# Antibody Fv substitutions against ribosomal protein eL33

The target is large ribosomal subunit protein eL33 from a Thermoprotei archaeon.

Target sequence: MEQKIKTLIGLRGYILSFRRGGGGDYPKQVLIKFPNINNYKEAARLLGRKVVWRNNKGNEIRGVIRRLHGKKGVVVAYFRKPLPGQALGTEVFIVG

Starting Fv (heavy chain H: and light chain L:, each numbered sequentially): VH: EVQLQQSGVELVRAGSSVKMSCKASGYTYTDDNMNWVKQRPGQGLEWIGYNDLESGSATYNEKFKGKTTLTVDKSSNTAYMQLRSLTSEDSAVYFCARQTFREVPGGMLYWGQGTTLTVSS VL: DIQMTQIPSSLSASLGDRVSISCRASQDVDGFLNWYQQKPDGTIKLLIYFASRLSSGVPSRFSGSGSGTDYSLTISNLEQEDIATYFCQQNDDDSSTFGGGTKLEIK

Here is the predicted structure of the unmutated complex.
Amino acid sequence: MEQKIKTLIGLRGYILSFRRGGGGDYPKQVLIKFPNINNYKEAARLLGRKVVWRNNKGNEIRGVIRRLHGKKGVVVAYFRKPLPGQALGTEVFIVG
Amino acid sequence: EVQLQQSGVELVRAGSSVKMSCKASGYTYTDDNMNWVKQRPGQGLEWIGYNDLESGSATYNEKFKGKTTLTVDKSSNTAYMQLRSLTSEDSAVYFCARQTFREVPGGMLYWGQGTTLTVSS
Amino acid sequence: DIQMTQIPSSLSASLGDRVSISCRASQDVDGFLNWYQQKPDGTIKLLIYFASRLSSGVPSRFSGSGSGTDYSLTISNLEQEDIATYFCQQNDDDSSTFGGGTKLEIK
Repeated sequence: MEQKIKTLIGLRGYILSFRRGGGGDYPKQVLIKFPNINNYKEAARLLGRKVVWRNNKGNEIRGVIRRLHGKKGVVVAYFRKPLPGQALGTEVFIVG
Repeated sequence: EVQLQQSGVELVRAGSSVKMSCKASGYTYTDDNMNWVKQRPGQGLEWIGYNDLESGSATYNEKFKGKTTLTVDKSSNTAYMQLRSLTSEDSAVYFCARQTFREVPGGMLYWGQGTTLTVSS
Repeated sequence: DIQMTQIPSSLSASLGDRVSISCRASQDVDGFLNWYQQKPDGTIKLLIYFASRLSSGVPSRFSGSGSGTDYSLTISNLEQEDIATYFCQQNDDDSSTFGGGTKLEIK
């Protein structure tokens, strides 16, 4: 159990898009793809994990993976603050 | 809220076929699967199979492969199960259960009320 | 096929008790193990998914644990509304296999 948890820390993912609702965009809710996580079973192990997005100055915005998006390994993370639009296509990392 | 409404009680003769339905209402995702589950009186739950609701394709428990046909009508948001060559062993309550991937990872989160099938000789 | 063995088949306990129900898979199901409650009126709901995660609206007195082939459901502070039959179910492969069920009664 502890070994499997530690192997996920540092795992790199990419922001695919901001989640949208009927009333507009939700820049705190972010779709993330982790390379080599390609199905819902693999993605389920990421539920509850903490993620971080960093800008070029090293400032962090933290979030938590709360939901899956479809069957193909995409997840939805809820960040504590809205991410800027330039975060699209950039990296996030699992930190806990 | 998602609700699954199943067709009513079925009384049928042995040797015949029956087709029952499960209609979904509320907001649903196309990447869900619709499962069917059999429960004989006083017995546990037995998985029959599912349709992938996006493609319409079916996957069957081997035990039921020659017995059942699972189909979907996307336009009416309704899944169907046909049972053929009915015997008394087919008398049971049949549930539909919607397996979700966005809310839970592959769990059967929404269940219909069940359709009771009684097969008479 | 993955077979699920559920113990006990029936259980009688008092209000306020803590009870546990065991579920063993014939092979490693990698945590893809769910628990369902079927009330006496026949209605079924998901309690626990992915071995240990509570479904929305499920009281925290329900908990799930386990890994590999061995899993359990625990109900703490048993209440009258917990009279039901409980089923484990694996979803690790493209099939779904249920355990035989545990009928819980309150004395």

All structures and binding changes described here are computational predictions, not experimental observations.

## CDR-H1, CDR-H3 and the light-chain loops

Trial 1 makes the substitution H:N33H in CDR-H1. The starting design has no reliable placement on the target, so no contacts can be assigned to H:Asn33. Predicted binding is essentially unchanged. The placement remains uncertain with the larger imidazole side chain, and the starting design is kept.

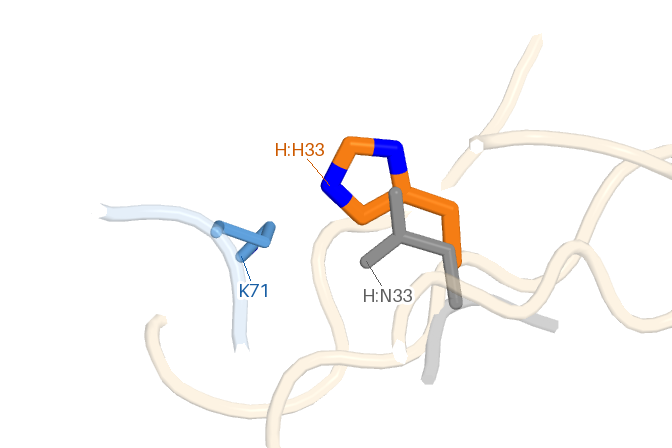
H:N33H near target Lys71, with the old side chain in gray, the new one in orange and target residues in blue. Dashes in these pictures mark polar contacts in a single prediction; the text goes by what most predictions agree on, which may be fewer bonds.

Trial 2 combines H:F101I + H:P105F, both at CDR-H3 positions whose partners are undefined. The variant is predicted to bind worse and is dropped. It removes one aromatic ring, adds another and releases a proline's backbone constraint, but without a dependable pose these effects cannot be separated.

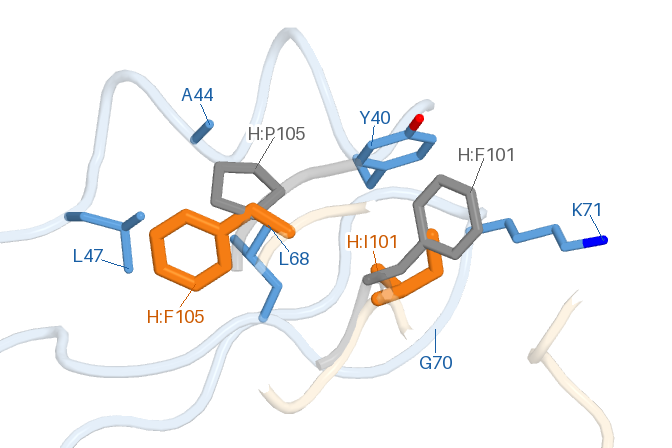
H:F101I + H:P105F with target Tyr40, Ala44, Leu47, Leu68, Gly70 and Lys71.

In trial 3, H:T30N + L:D92Y alters CDR-H1 and CDR-L3, where neither original residue has an assignable contact. The prediction stays about level. Exchanging one polar group for another and an acid for an aromatic ring leaves the docking unresolved, and neither substitution is retained.

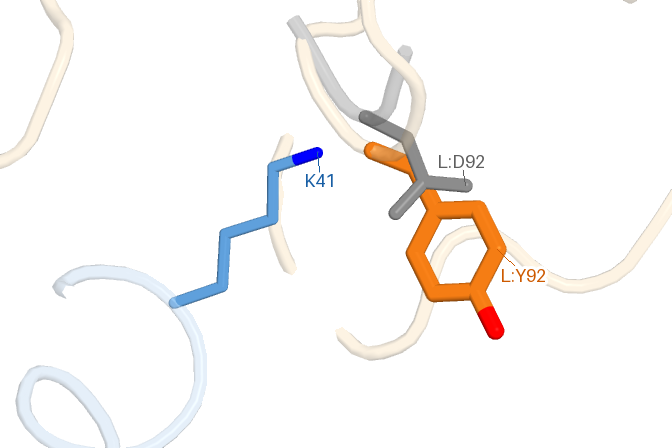
L:D92Y beside target Lys41.

Trial 4 tests H:F101Q alone, with the surroundings of H:Phe101 still unknown. The modelled interface deteriorates. Glutamine gains no trustworthy contacts, but the result suggests that a flexible polar amide is a poor replacement for this hydrophobic ring.

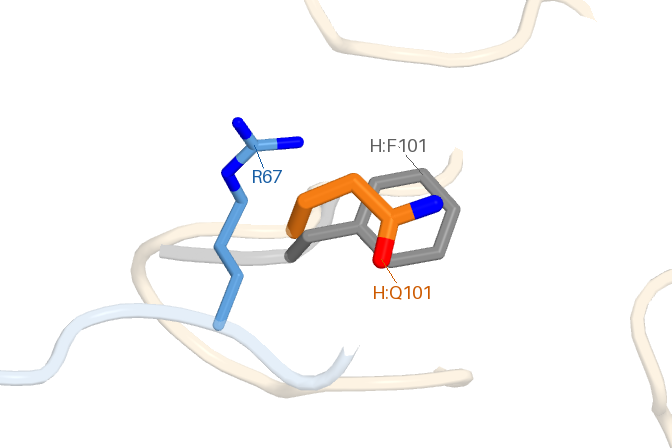
H:F101Q with target Arg67, the old binder laid onto the new pose.

Trial 5 pairs H:G106L in CDR-H3 with L:F32I in CDR-L1; neither starting residue has known partners. This design is predicted to bind worse. Its position on the target is also uncertain, so lost glycine flexibility, added bulk and the missing aromatic ring all remain possible causes.

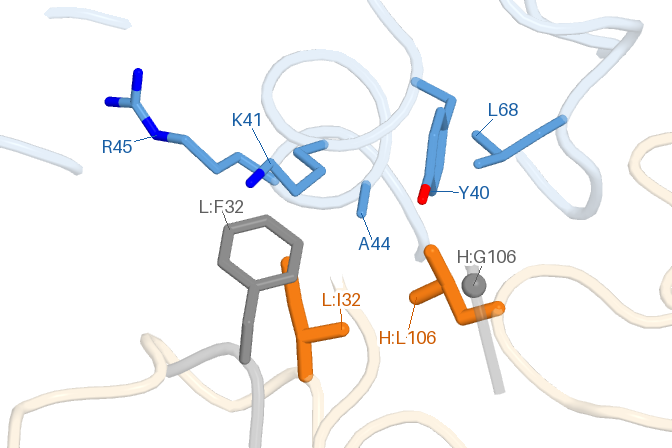
H:G106L + L:F32I with target Tyr40, Lys41, Ala44, Arg45 and Leu68.

Trial 6 returns to the unplaced H:Phe101 with H:F101L. Predicted binding is worse than for the starting design, again without a credible pose. Since leucine is hydrophobic and still falls short, as glutamine does, the size or flat shape of phenylalanine may matter as well as its nonpolar character.

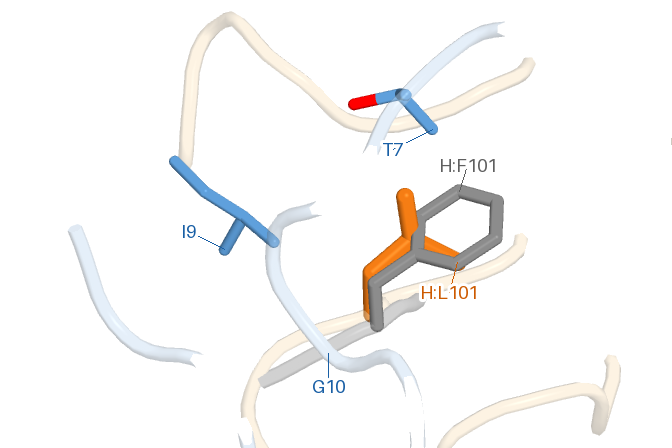
H:F101L with target Thr7, Ile9 and Gly10, the old binder laid onto the new pose.

Trial 7, H:Y29F + L:F32Y, removes a hydroxyl from CDR-H1 and adds one to CDR-L1, at positions with no established contacts. The modelled interface deteriorates. Both rings are preserved, and the unsettled geometry offers no explanation for the loss.

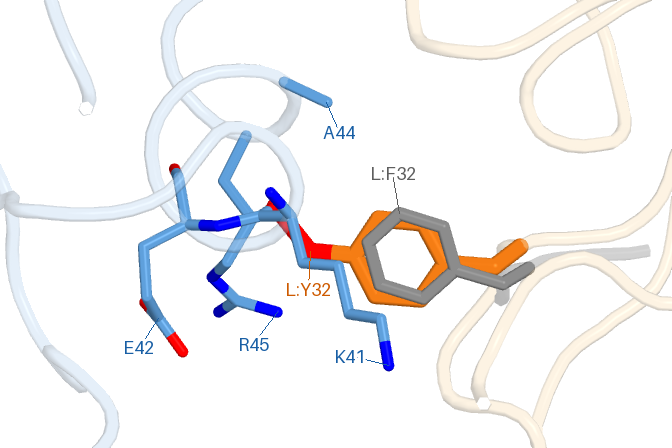
L:F32Y with target Lys41, Glu42, Ala44 and Arg45.

Trial 8 changes L:Phe32, whose partners remain undefined, by itself: L:F32L. Predicted binding hardly moves, and the starting design is still the best design so far. Leucine may be an adequate hydrophobic substitute, although tolerance in a poorly placed complex is weak evidence.

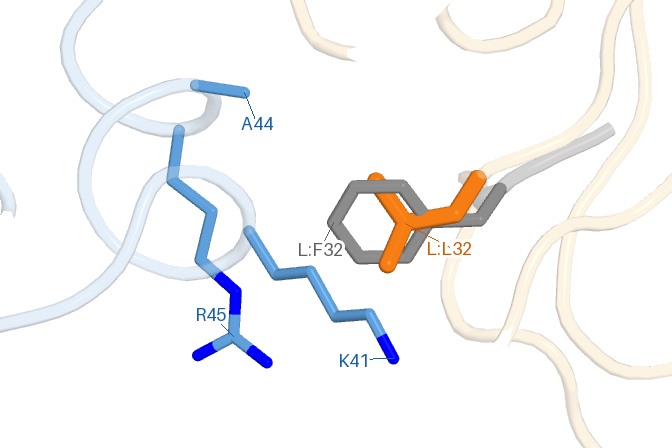
L:F32L with target Lys41, Ala44 and Arg45.

## CDR-L2 and CDR-L3

Trial 9 introduces L:S55A + L:N91T, in CDR-L2 and CDR-L3 respectively, where the original residues have no assignable contacts. The modelled interface improves, and this becomes the best design so far. The Fv now has a defined pose, in which L:Thr91 grazes target Tyr40 and Lys41 on a helix and L:Ala55 makes no persistent contact. Such light contact does not explain the gain. An effect on loop shape is plausible, but neither substitution can be credited alone.

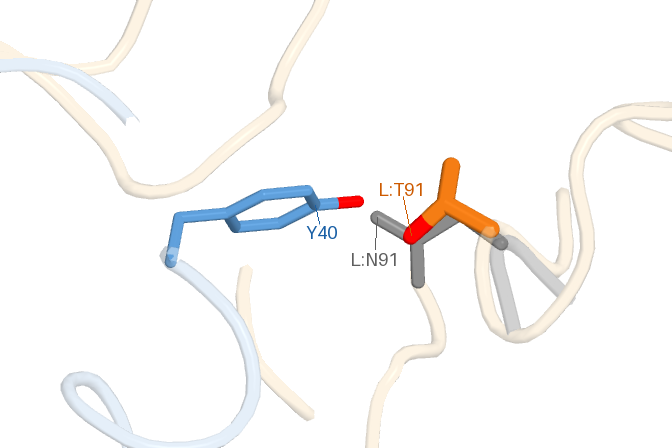
L:N91T beside target Tyr40.

## The heavy-chain loops and CDR-L1

Trial 10 makes H:D52A in CDR-H2. In the best design so far, H:Asp52 forms a salt bridge with Lys71 in a target loop. The variant is predicted to bind worse. Its pose becomes uncertain, probably because a methyl group cannot replace the carboxylate that pairs with the lysine, and the aspartate is kept.

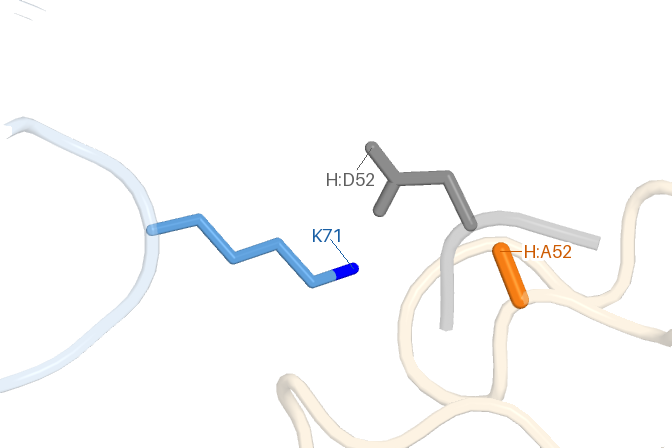
H:D52A beside target Lys71.

Trial 11 combines H:D31T + H:F101H. H:Asp31 rests against target Gly70 and hydrogen-bonds to Lys71 through its own backbone, while H:Phe101 lies against target Tyr40, Gly70 and Lys71. The modelled interface deteriorates sharply, and the Fv loses its defined placement. A smaller, more polar ring may fill the space between helix and loop less well, consistent with the earlier losses at H:101. Removing an acid near the lysine could also contribute.

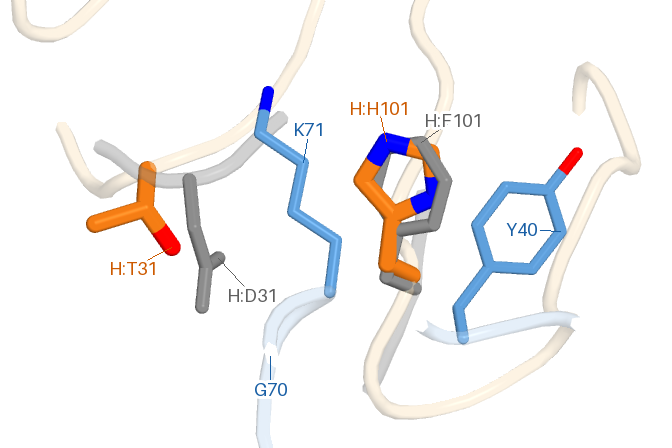
H:D31T + H:F101H with target Tyr40, Gly70 and Lys71, the variant laid onto the earlier design's pose.

Trial 12 is L:F32R, replacing a ring that lies against target Lys41. The design is predicted to bind far worse and can no longer be placed reliably. Arginine would bring positive charge to a helix already bearing Lys41 and Arg45. Repulsion is a likely reason, and would fit the earlier tolerance of uncharged leucine.

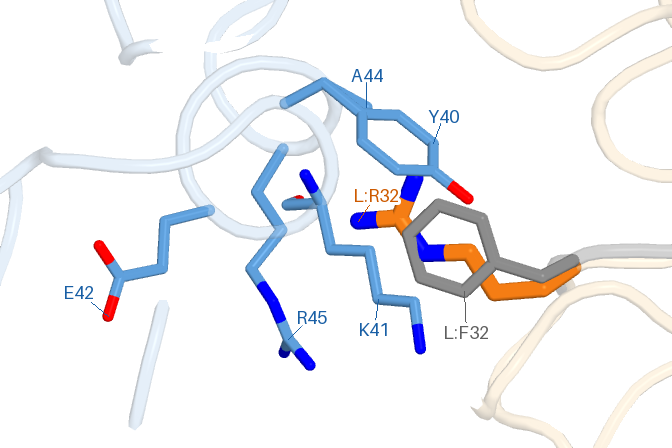
L:F32R with target Tyr40, Lys41, Glu42, Ala44 and Arg45, the variant laid onto the earlier design's pose.

## CDR-H3 and the light-chain contact surface

Trial 13 makes H:R102Y + L:S95P. H:Arg102 in CDR-H3 contacts target His69, whereas L:Ser95 in CDR-L3 has no lasting target partner. The pair is predicted to bind better and is carried forward. H:Tyr102 covers both His69 and Gly70, and L:Pro95 stays clear of the target. Two hydrogen bonds also appear: one between the backbones of H:Phe101 and target Gly70, and one from the L:Thr91 backbone to target Lys41. A neutral ring may suit this lysine-bearing loop better than arginine, and proline may stiffen CDR-L3, but their shares of the gain are unknown.

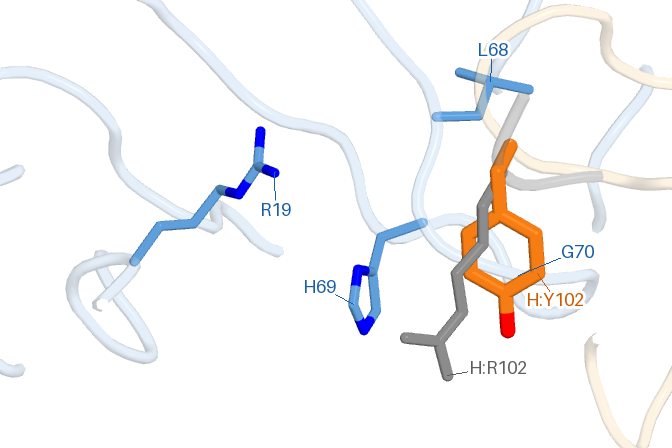
H:R102Y with target Arg19, Leu68, His69 and Gly70.

Trial 14 tests L:R53Y in CDR-L2. L:Arg53 leans on target Leu47 and hydrogen-bonds to its backbone. Predicted binding is about the same, so arginine stays. Tyrosine keeps the Leu47 contact without the hydrogen bond, suggesting that the bond adds little or that the ring compensates for it.

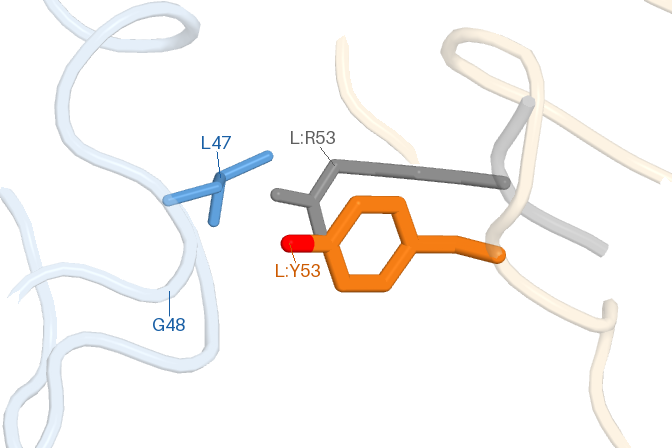
L:R53Y with target Leu47 and Gly48.

Trial 15 combines H:G106E + L:D30Y. H:Gly106 only brushes target Tyr40, while L:Asp30 in CDR-L1 forms a salt bridge with target Arg45. The modelled interface deteriorates greatly, leaving no dependable pose. Tyrosine cannot preserve the charge pair, and glutamate may crowd Tyr40 or distort CDR-H3. The earlier leucine at H:106 also belongs to a losing pair, but neither trial isolates that position.

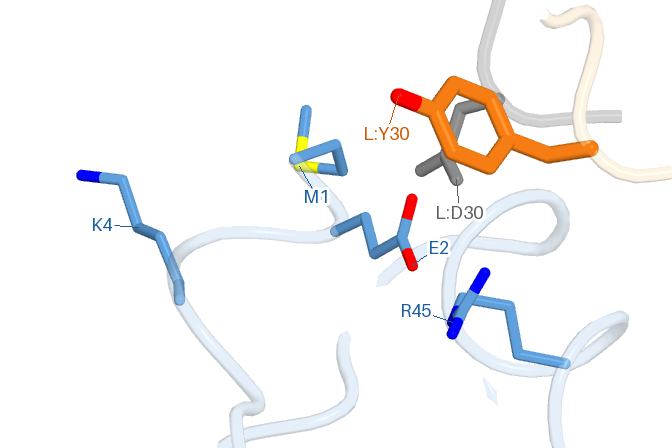
L:D30Y with target Met1, Glu2, Lys4 and Arg45.

Trial 16 makes H:P105V in CDR-H3, where proline contacts Leu68 on a target strand. The variant is predicted to bind far better and replaces the best design so far. H:Val105 keeps the Leu68 contact and also reaches target Tyr40. A compact, branched side chain seems to fit between these residues, and release of the proline constraint may help. The phenylalanine of trial 2 may have been too large, although it came with a second substitution in a different background.

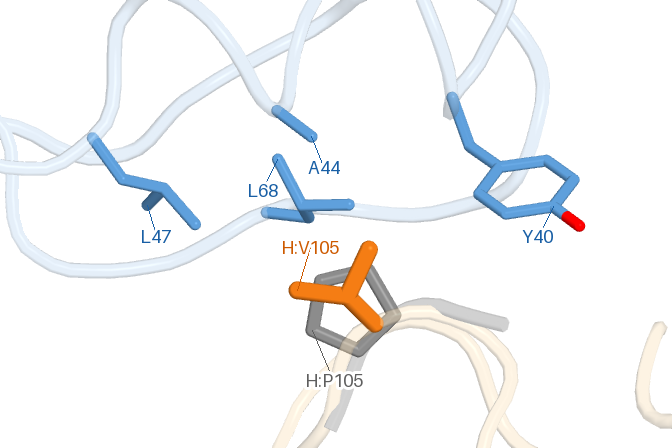
H:P105V with target Tyr40, Ala44, Leu47 and Leu68.

## The complete interface

The best design overall carries H:R102Y + H:P105V + L:S55A + L:N91T + L:S95P. It is predicted to bind far better than the starting Fv, with a confidently modelled interface.

Final Fv: VH: EVQLQQSGVELVRAGSSVKMSCKASGYTYTDDNMNWVKQRPGQGLEWIGYNDLESGSATYNEKFKGKTTLTVDKSSNTAYMQLRSLTSEDSAVYFCARQTFYEVVGGMLYWGQGTTLTVSS VL: DIQMTQIPSSLSASLGDRVSISCRASQDVDGFLNWYQQKPDGTIKLLIYFASRLASGVPSRFSGSGSGTDYSLTISNLEQEDIATYFCQQTDDDPSTFGGGTKLEIK

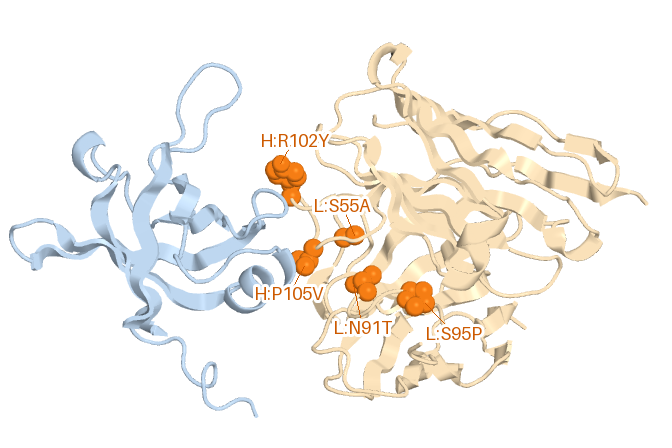
The final complex, with the target in pale blue, the binder in pale orange and side chains that differ from the start as orange spheres.

The predictions favor a binder with a hydrophobic center flanked by acidic groups. At the center, they favor phenylalanine at H:101 against target Tyr40, Gly70 and Lys71, and valine at H:105 between Tyr40 and Leu68. Tyrosine at H:102 covers target His69 and Gly70, although its benefit is seen only together with L:Pro95.

On one flank, target Lys71 is best served by a carboxylate at H:52, supported by hydrogen bonds from H:Asn33 and the H:Asp31 backbone. On the other, L:Asp30 pairs with target Arg45, and the backbones of L:Thr91 and L:Asp92 hydrogen-bond to Lys41. The same helix suits uncharged, hydrophobic side chains: L:Phe32 lies against Lys41 and Ala44, and L:Phe50 against Ala44. L:53 accepts either arginine or tyrosine beside target Leu47.

The predictions disfavor positive charge at L:32, removal of the H:52 acid, and leucine or glutamine at H:101. On the weaker evidence of paired substitutions, they also favor keeping the acids at H:31 and L:30 and the glycine at H:106.